Engineer: The target is an HPt domain-containing protein from the Bacteroidota/Chlorobiota group: MKLPEDPFIRELLPEFVDTWIQDIGAQFNALIEAKNWDDLYRFGHTLKGSCFQFGLDNIAAQGIELMGYAKEHDLDNAFKMGDILRNSFVEIKTELENNPDFK

The starting binder is a nanobody, numbered sequentially along its chain: QVQLVESGGGSVQAGGSLRLSCAASGSTSSIRNFGWFRQAPGKEREGVAALRRDDGKTYYADSVKGRFTVSLDNAKNTVYLQMNSLKPEDTALYYCAASWFRFVLIDNEDFFAYWGQGTQVTVSA

The two are predicted to dock like this:
Amino acid sequence: MKLPEDPFIRELLPEFVDTWIQDIGAQFNALIEAKNWDDLYRFGHTLKGSCFQFGLDNIAAQGIELMGYAKEHDLDNAFKMGDILRNSFVEIKTELENNPDFK
Amino acid sequence: QVQLVESGGGSVQAGGSLRLSCAASGSTSSIRNFGWFRQAPGKEREGVAALRRDDGKTYYADSVKGRFTVSLDNAKNTVYLQMNSLKPEDTALYYCAASWFRFVLIDNEDFFAYWGQGTQVTVSA
């Protein structure tokens, strides 16, 4: 995956990724269990906006998918997005840990 | 659902002080950050201050640093903006905002999911 080149974004990226992993772990399953479609939509919208800004376009696209699932009340696909999102951020975290420019 | 209601705006002469309040209600346990934004006439809305709820860390725009203080009363679900040494350029509609996302980037409106209606602050020379 291509990592952002903007020095300001690169400096912030490790905390951004760790923060998203934590937020997904803390909040996502509760929203699914409650069938809280409005807040699932907002969760996806925040993923889209923040990940585009940080150059993580693949994850921003996953946020757009989640927004669609929330709008359609598609529980099966919305449920699957939790692991997909977390694994996407963990993959980036691993790339950051192996890249001396982000240490 | 989260609702945010600002209060405490008004008119004051330069050098004066005002304290804004923002009462949060509804599903407030999910809120990770509070923010204050402002919009002067004809300008884009800009971030002023933010507070991260779990550790109390505060963030300020350079233009208000040292003059404004953001604080939180968790018991009342109310965030405050203490504005001291006010200047005419602080004149704006001030908005309270809230975010589910713990990461704070003060100028980024896209990180804030909930918004109040705004309260007017007018500072005369």

How does it sit?

Analyst: The structures and outcomes here are computed, so they are plausible but untested by experiment. The binder lays CDR3 across the target's helices. Its Trp100 rests against target Leu31, Asp39 and Phe43, while Phe101, Phe103 and Leu105 cover a largely hydrophobic stretch including target Phe8, Leu12, Phe16, Trp20 and Phe54. Binder Arg52, in CDR2, forms a salt bridge with target Glu15. Each mutant is compared with the reference, the best design so far.

Engineer: Is complex formation favoured or disfavoured by A113V?

Analyst: Neither, in the prediction. Ala113 in CDR3 packs against target Arg42, whereas valine only grazes Arg42 and Thr46, and binder Tyr114 loses its hydrogen bond to target Asp39. The extra bulk seems to add nothing.

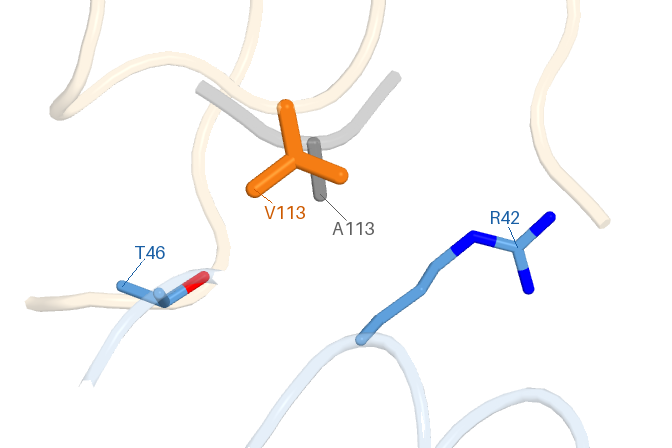
A113V beside target Arg42 and Thr46, with the old side chain gray, the new one orange and target residues blue. Dashes in these pictures mark polar contacts in a single prediction; some don't hold up in repeat predictions, and the text doesn't count them.

Engineer: Would R32A be a gain or a loss for binding?

Analyst: Neither one is expected. Arg32 in CDR1 only brushes target Asp23, Ala26 and Gln27, and alanine makes no lasting contact, so there is apparently little to lose. The starting design remains the reference.

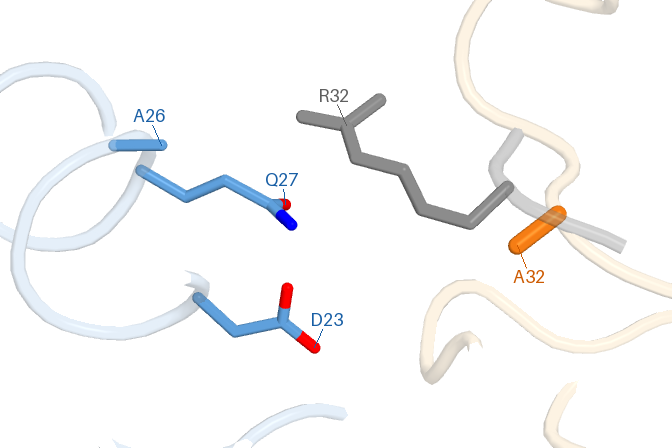
R32A with target Asp23, Ala26 and Gln27.

Engineer: What is the expected binding outcome of W100L?

Analyst: Probably much improved binding. Leucine keeps the backbone hydrogen bond to target Gln27 and the packing on Asp39, but trades Leu31 and Phe43 for Arg42. Binder Ser30 gains hydrogen bonds to target Gln27 and Asp39, and binder Gln1 packs against target Asp38. The smaller side chain may let neighbouring parts of the binder settle closer. This becomes the reference.

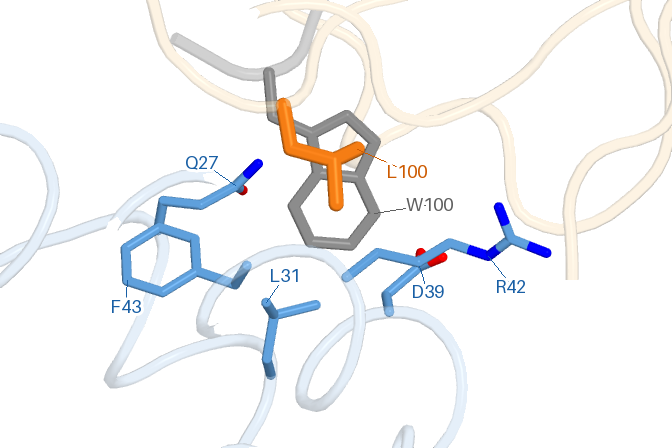
W100L among target Gln27, Leu31, Asp39, Arg42 and Phe43.

Engineer: Does A113K disrupt association with the target?

Analyst: No, association is predicted to improve. Lysine still packs against target Arg42 and, in place of alanine's backbone hydrogen bond there, makes a salt bridge with Asp39, a plausible source of the gain. The pose shifts: binder Arg52 pairs with target Glu15, Phe101 reaches Phe43 and Phe111 reaches Thr46, while the recent Gln1 and Ser30 contacts go. The reference now carries W100L and A113K.

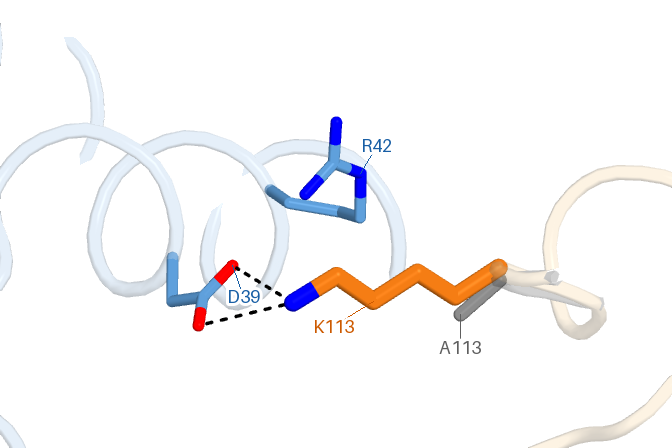
A113K with target Asp39 and Arg42, the old binder laid onto the new pose.

Engineer: How would L100S with F101T change the interaction?

Analyst: It would weaken it greatly, by prediction, leaving no reliable pose. In the reference, Leu100 bonds through its backbone to target Gln27, and Phe101 lies against Trp20, Asp23, Phe43 and Thr46. Two small polar residues probably bury too little surface, though their effects cannot be separated.

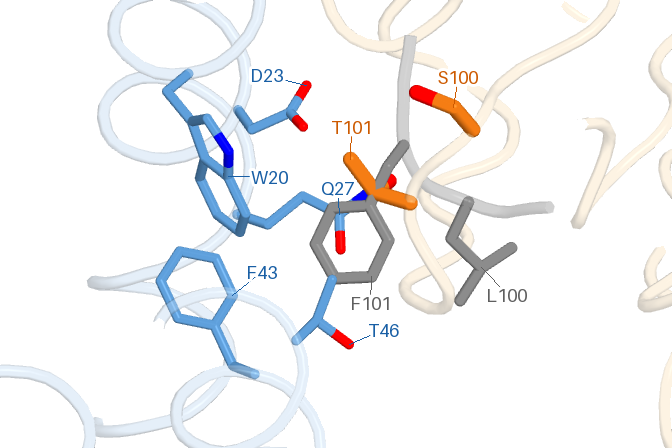
L100S and F101T with target Trp20, Asp23, Gln27, Phe43 and Thr46.

Engineer: Is the K113Q mutant worth pursuing for binding?

Analyst: No, it is predicted to bind worse. Glutamine stays against target Arg42 and hydrogen-bonds to Thr46, but loses the salt bridge with Asp39. The pose moves, with binder Phe111 leaving Thr46 and Leu105 meeting target Phe8. In this background, the new contacts apparently do not make up for the charge pair.

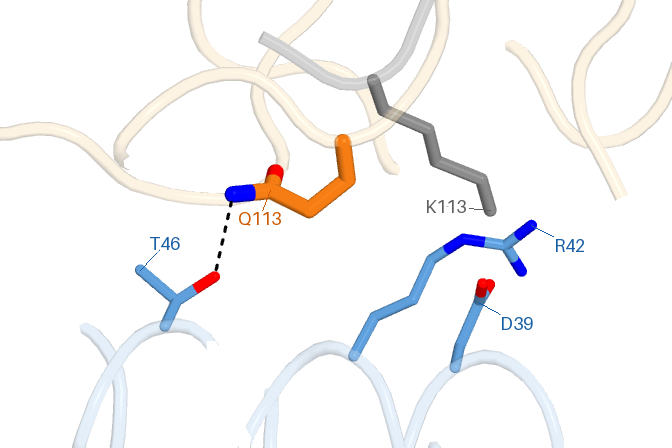
K113Q with target Asp39, Arg42 and Thr46.

Engineer: Do L100F and L105F together favour or disfavour complex formation?

Analyst: They strongly disfavour it in the model. Phe100 keeps the backbone hydrogen bond to target Gln27 and adds packing there. Leu105 only skims target Leu12, Gln53 and Phe54, while Phe105 packs against the latter two. These added contacts do not explain the loss, and neither replacement can be singled out.

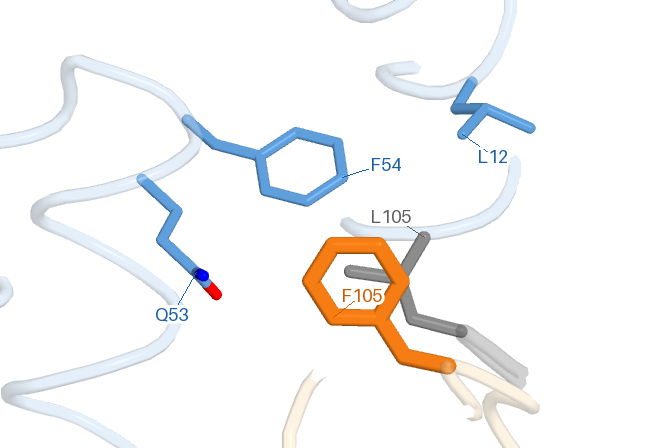
L105F with target Leu12, Gln53 and Phe54.

Engineer: Would L105K be a gain or a loss?

Analyst: A large predicted loss, with no dependable placement of the binder. Leucine's contact is light, but lysine brings a charge toward target Leu12 and Phe54, where shedding its water would probably be costly.

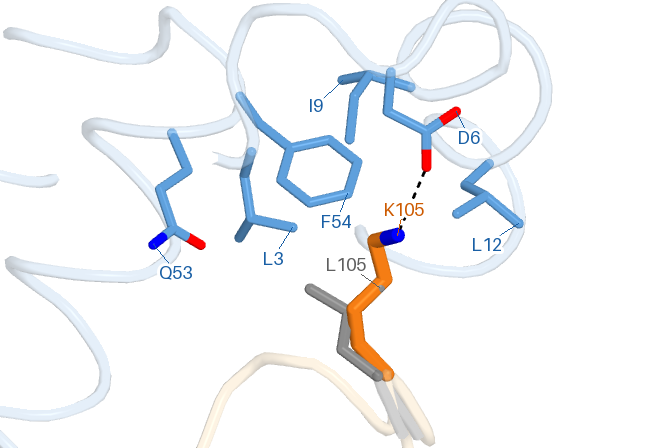
L105K with target Leu3, Asp6, Ile9, Leu12, Gln53 and Phe54.

Engineer: What binding outcome is expected of F101Y?

Analyst: Probably diminished binding. Both rings pack against target Trp20, Asp23, Phe43 and Thr46, and binder Phe111 even gains contact with Trp20. The contacts offer no clear cause, though the added hydroxyl may be awkward to bury.

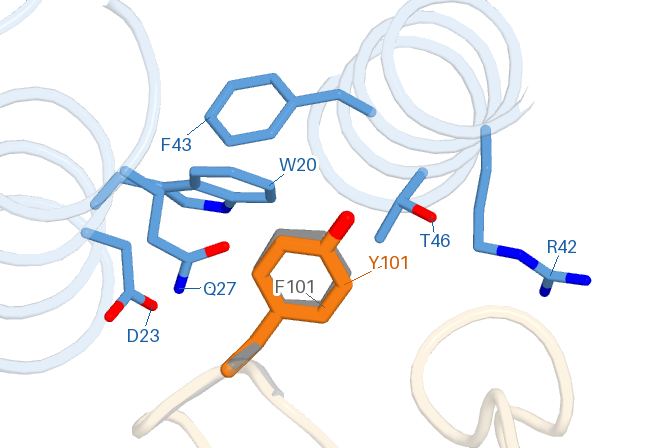
F101Y with target Trp20, Asp23, Gln27, Arg42, Phe43 and Thr46.

Engineer: Does R32Y with F103I disrupt association?

Analyst: Yes, severely, according to the prediction. In this reference Arg32 has a salt bridge with target Asp23, whereas tyrosine merely grazes Gln22. Phe103 covers target Leu12, Glu15, Phe16 and Phe54, but isoleucine sits against Thr19 and Trp20 instead. Either loss could matter, and a new salt bridge from binder Lys57 to target Glu15 does not appear to compensate.

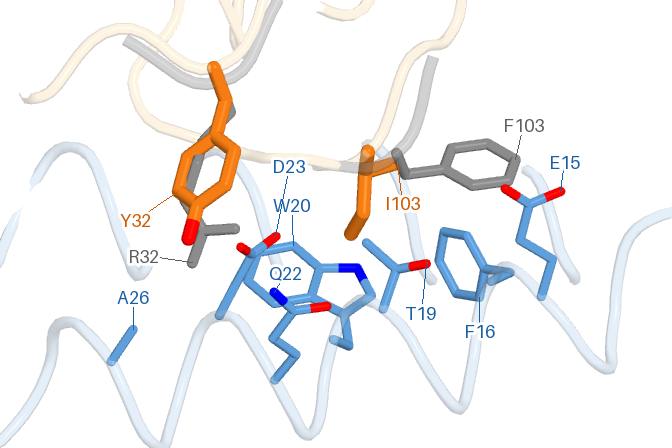
R32Y and F103I with target Glu15, Phe16, Thr19, Trp20, Gln22, Asp23 and Ala26.

Engineer: How would F111Y change the interaction?

Analyst: It is expected to weaken it sharply. Tyrosine keeps this CDR3 position's packing against target Thr46 and Ser50 and adds a hydrogen bond to Ser50, so the contacts leave the drop unexplained. Perhaps the hydroxyl costs more to accommodate than its bond returns.

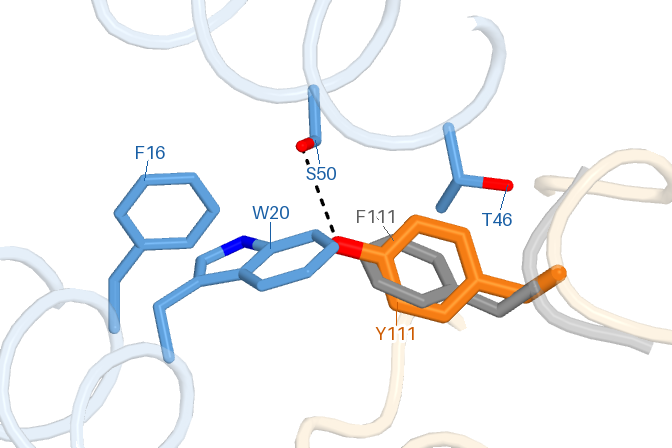
F111Y with target Phe16, Trp20, Thr46 and Ser50.

Engineer: Is the mutant with R32T and F111L worth pursuing?

Analyst: No, its predicted binding is far worse, and its position on the target is uncertain. It gives up both Arg32's salt bridge with target Asp23 and the ring that lies against Thr46 and Ser50. Either or both could be responsible.

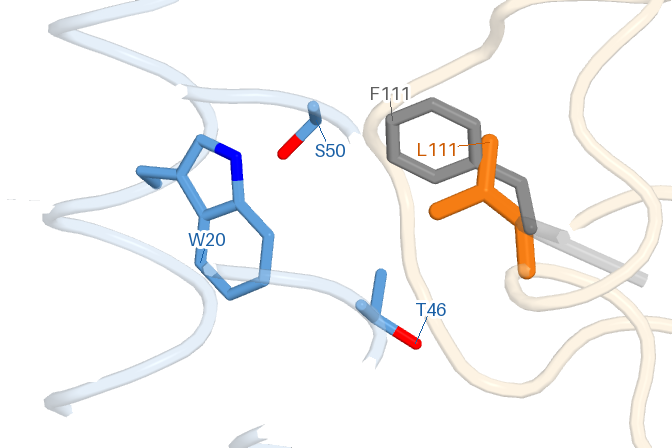
F111L with target Trp20, Thr46 and Ser50.

Engineer: Is complex formation favoured or disfavoured by F101Y with F103N?

Analyst: Heavily disfavoured in the model, which finds no convincing arrangement. F101Y alone costs less, so F103N probably adds to the damage. A small polar amide is a poor substitute for a ring against target Leu12, Phe16 and Phe54.

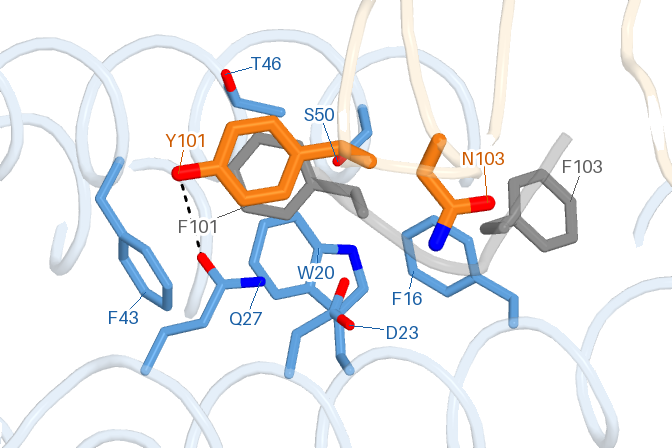
F101Y and F103N with target Phe16, Trp20, Asp23, Gln27, Phe43, Thr46 and Ser50.

Engineer: Would F101D with F111S be a gain or a loss?

Analyst: A large computed loss, with no trustworthy pose. The pair removes the rings covering target Trp20, Phe43, Thr46 and Ser50, and puts an acid where it could repel target Asp23. How much each replacement contributes is unknown.

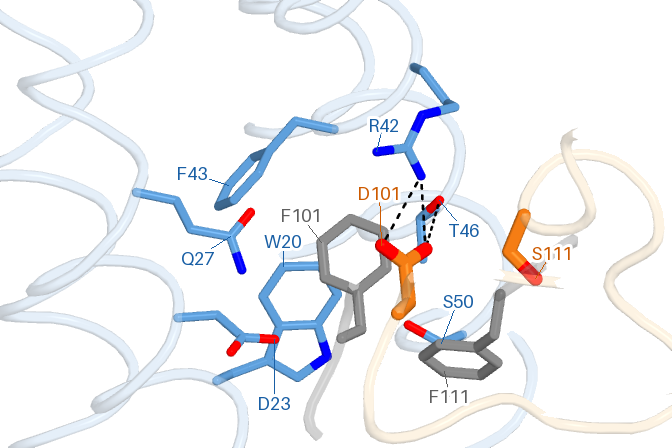
F101D and F111S with target Trp20, Asp23, Gln27, Arg42, Phe43, Thr46 and Ser50.

Engineer: What is the expected outcome of L105F with K113A?

Analyst: Probably much improved binding, making this the reference. Where leucine made only glancing contact, Phe105 packs against target Phe8, Ile9, Leu12, Gln53 and Phe54. Ala113 gives up the Asp39 salt bridge and regains its backbone hydrogen bond to Arg42. As the pose shifts, binder Ser30 and Leu100 return to target Asp39, while Arg52 loses its salt bridge with Glu15.

This mutant differs from the earlier W100L design, which it also surpasses, only by L105F. That points to the ring filling a hydrophobic patch. The earlier loss with L105F may therefore reflect the accompanying Phe100 or Lys113.

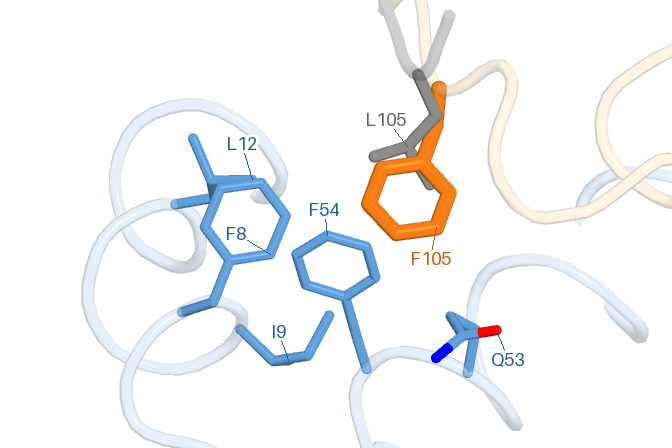
L105F with target Phe8, Ile9, Leu12, Gln53 and Phe54.

Engineer: Does F101I with D110E disrupt association?

Analyst: Yes, it is predicted to. Isoleucine keeps target Trp20, Asp23 and Thr46 and gains Phe43, but loses Phe16 and Thr19. Binder Phe103 and Phe105 also lose some packing. Glu110 in CDR3 meets target Gly49 just as aspartate does. The missing ring is a plausible cause, but this pair does not isolate it.

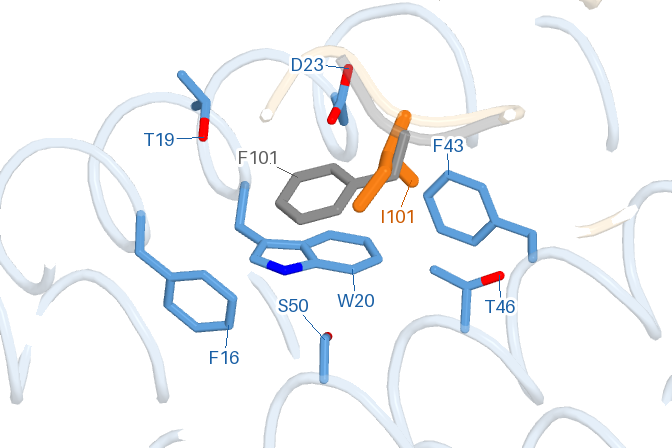
F101I with target Phe16, Thr19, Trp20, Asp23, Phe43, Thr46 and Ser50.

Engineer: How would D110Y change the interaction?

Analyst: It would weaken it greatly, the model suggests. Both residues pack against target Gly49, so the contacts show no reason. The ring may be too bulky that close to the helix, or the loop may need the acid.

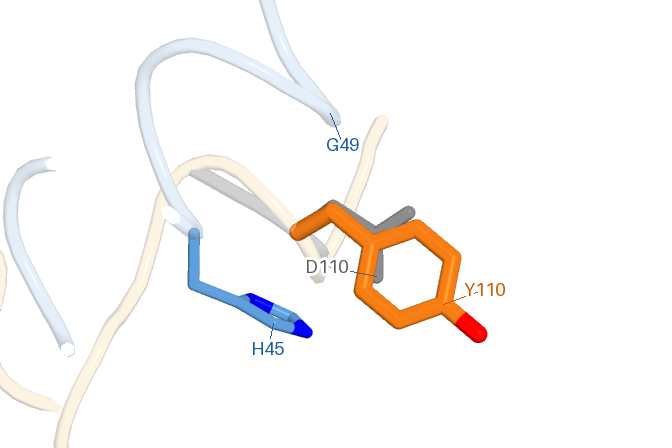
D110Y with target His45 and Gly49.

Engineer: Is F103W worth pursuing for binding?

Analyst: No, it is predicted to bind far worse and has no well-defined pose. Phe103 nestles among target Leu12, Glu15, Phe16, Thr19 and Phe54. Tryptophan is aromatic too, so its size or shape is the likelier problem.

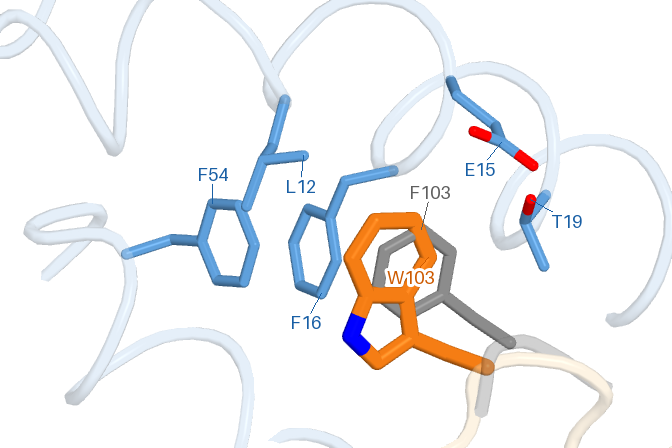
F103W with target Leu12, Glu15, Phe16, Thr19 and Phe54.

Engineer: Do L100N and Y114H together favour or disfavour complex formation?

Analyst: They disfavour it, as modelled. Asparagine loses leucine's packing against target Asp39 and Arg42 and only brushes Asp23. His114 in CDR3 still rests on Arg42 but lacks tyrosine's hydrogen bonds to Asp39 and Arg42. Binder Ser30 and Arg102 lose hydrogen bonds too, although Arg52 regains target Glu15. Both replacements may loosen this edge of the interface.

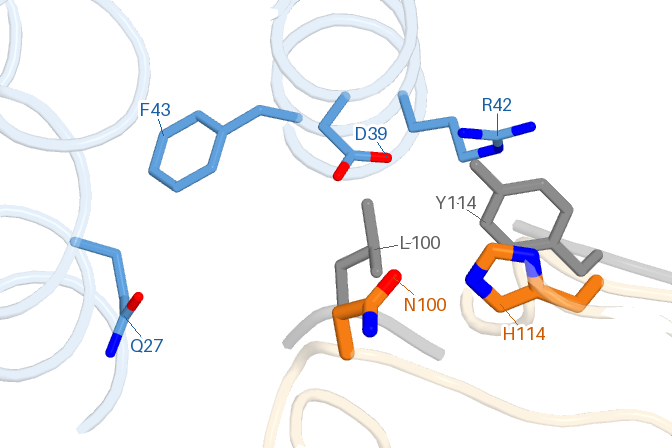
L100N and Y114H with target Gln27, Asp39, Arg42 and Phe43.

Engineer: Which design is best overall?

Analyst: The one carrying W100L and L105F, with position 113 back to alanine. It has a confidently modelled interface and is predicted to bind far better than the start: QVQLVESGGGSVQAGGSLRLSCAASGSTSSIRNFGWFRQAPGKEREGVAALRRDDGKTYYADSVKGRFTVSLDNAKNTVYLQMNSLKPEDTALYYCAASLFRFVFIDNEDFFAYWGQGTQVTVSA

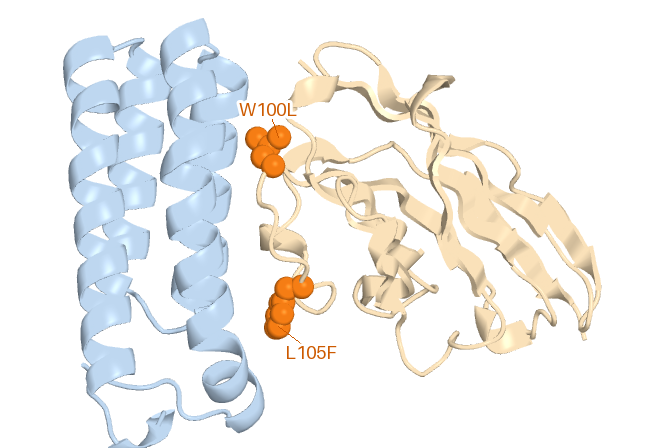
The final complex, target pale blue and binder pale orange, with side chains that differ from the start as orange spheres.

Engineer: What does this target want from a binder?

Analyst: The predictions favour phenylalanines in CDR3 covering its hydrophobic helical face. Binder Phe101 lies over target Phe16, Thr19 and Trp20, Phe103 over Leu12, Phe16 and Phe54, Phe105 over Phe8, Ile9 and Leu12, and Phe111 over Phe16, Ser50 and Phe54.

At the polar edge around target Asp39 and Arg42, they favour a medium-sized aliphatic residue, leucine, at binder position 100, with Ser30 and Tyr114 supplying hydrogen bonds. Lysine at 113 helps in the Leu105 background, but the best design has alanine there. Asp110 is best kept beside target Gly49.

They argue against hydroxyls on the rings at 101 and 111, tryptophan at 100 or 103, lysine at 105 and tyrosine at 110. Small or polar substitutes for the rings also fare badly, though that evidence comes from paired replacements.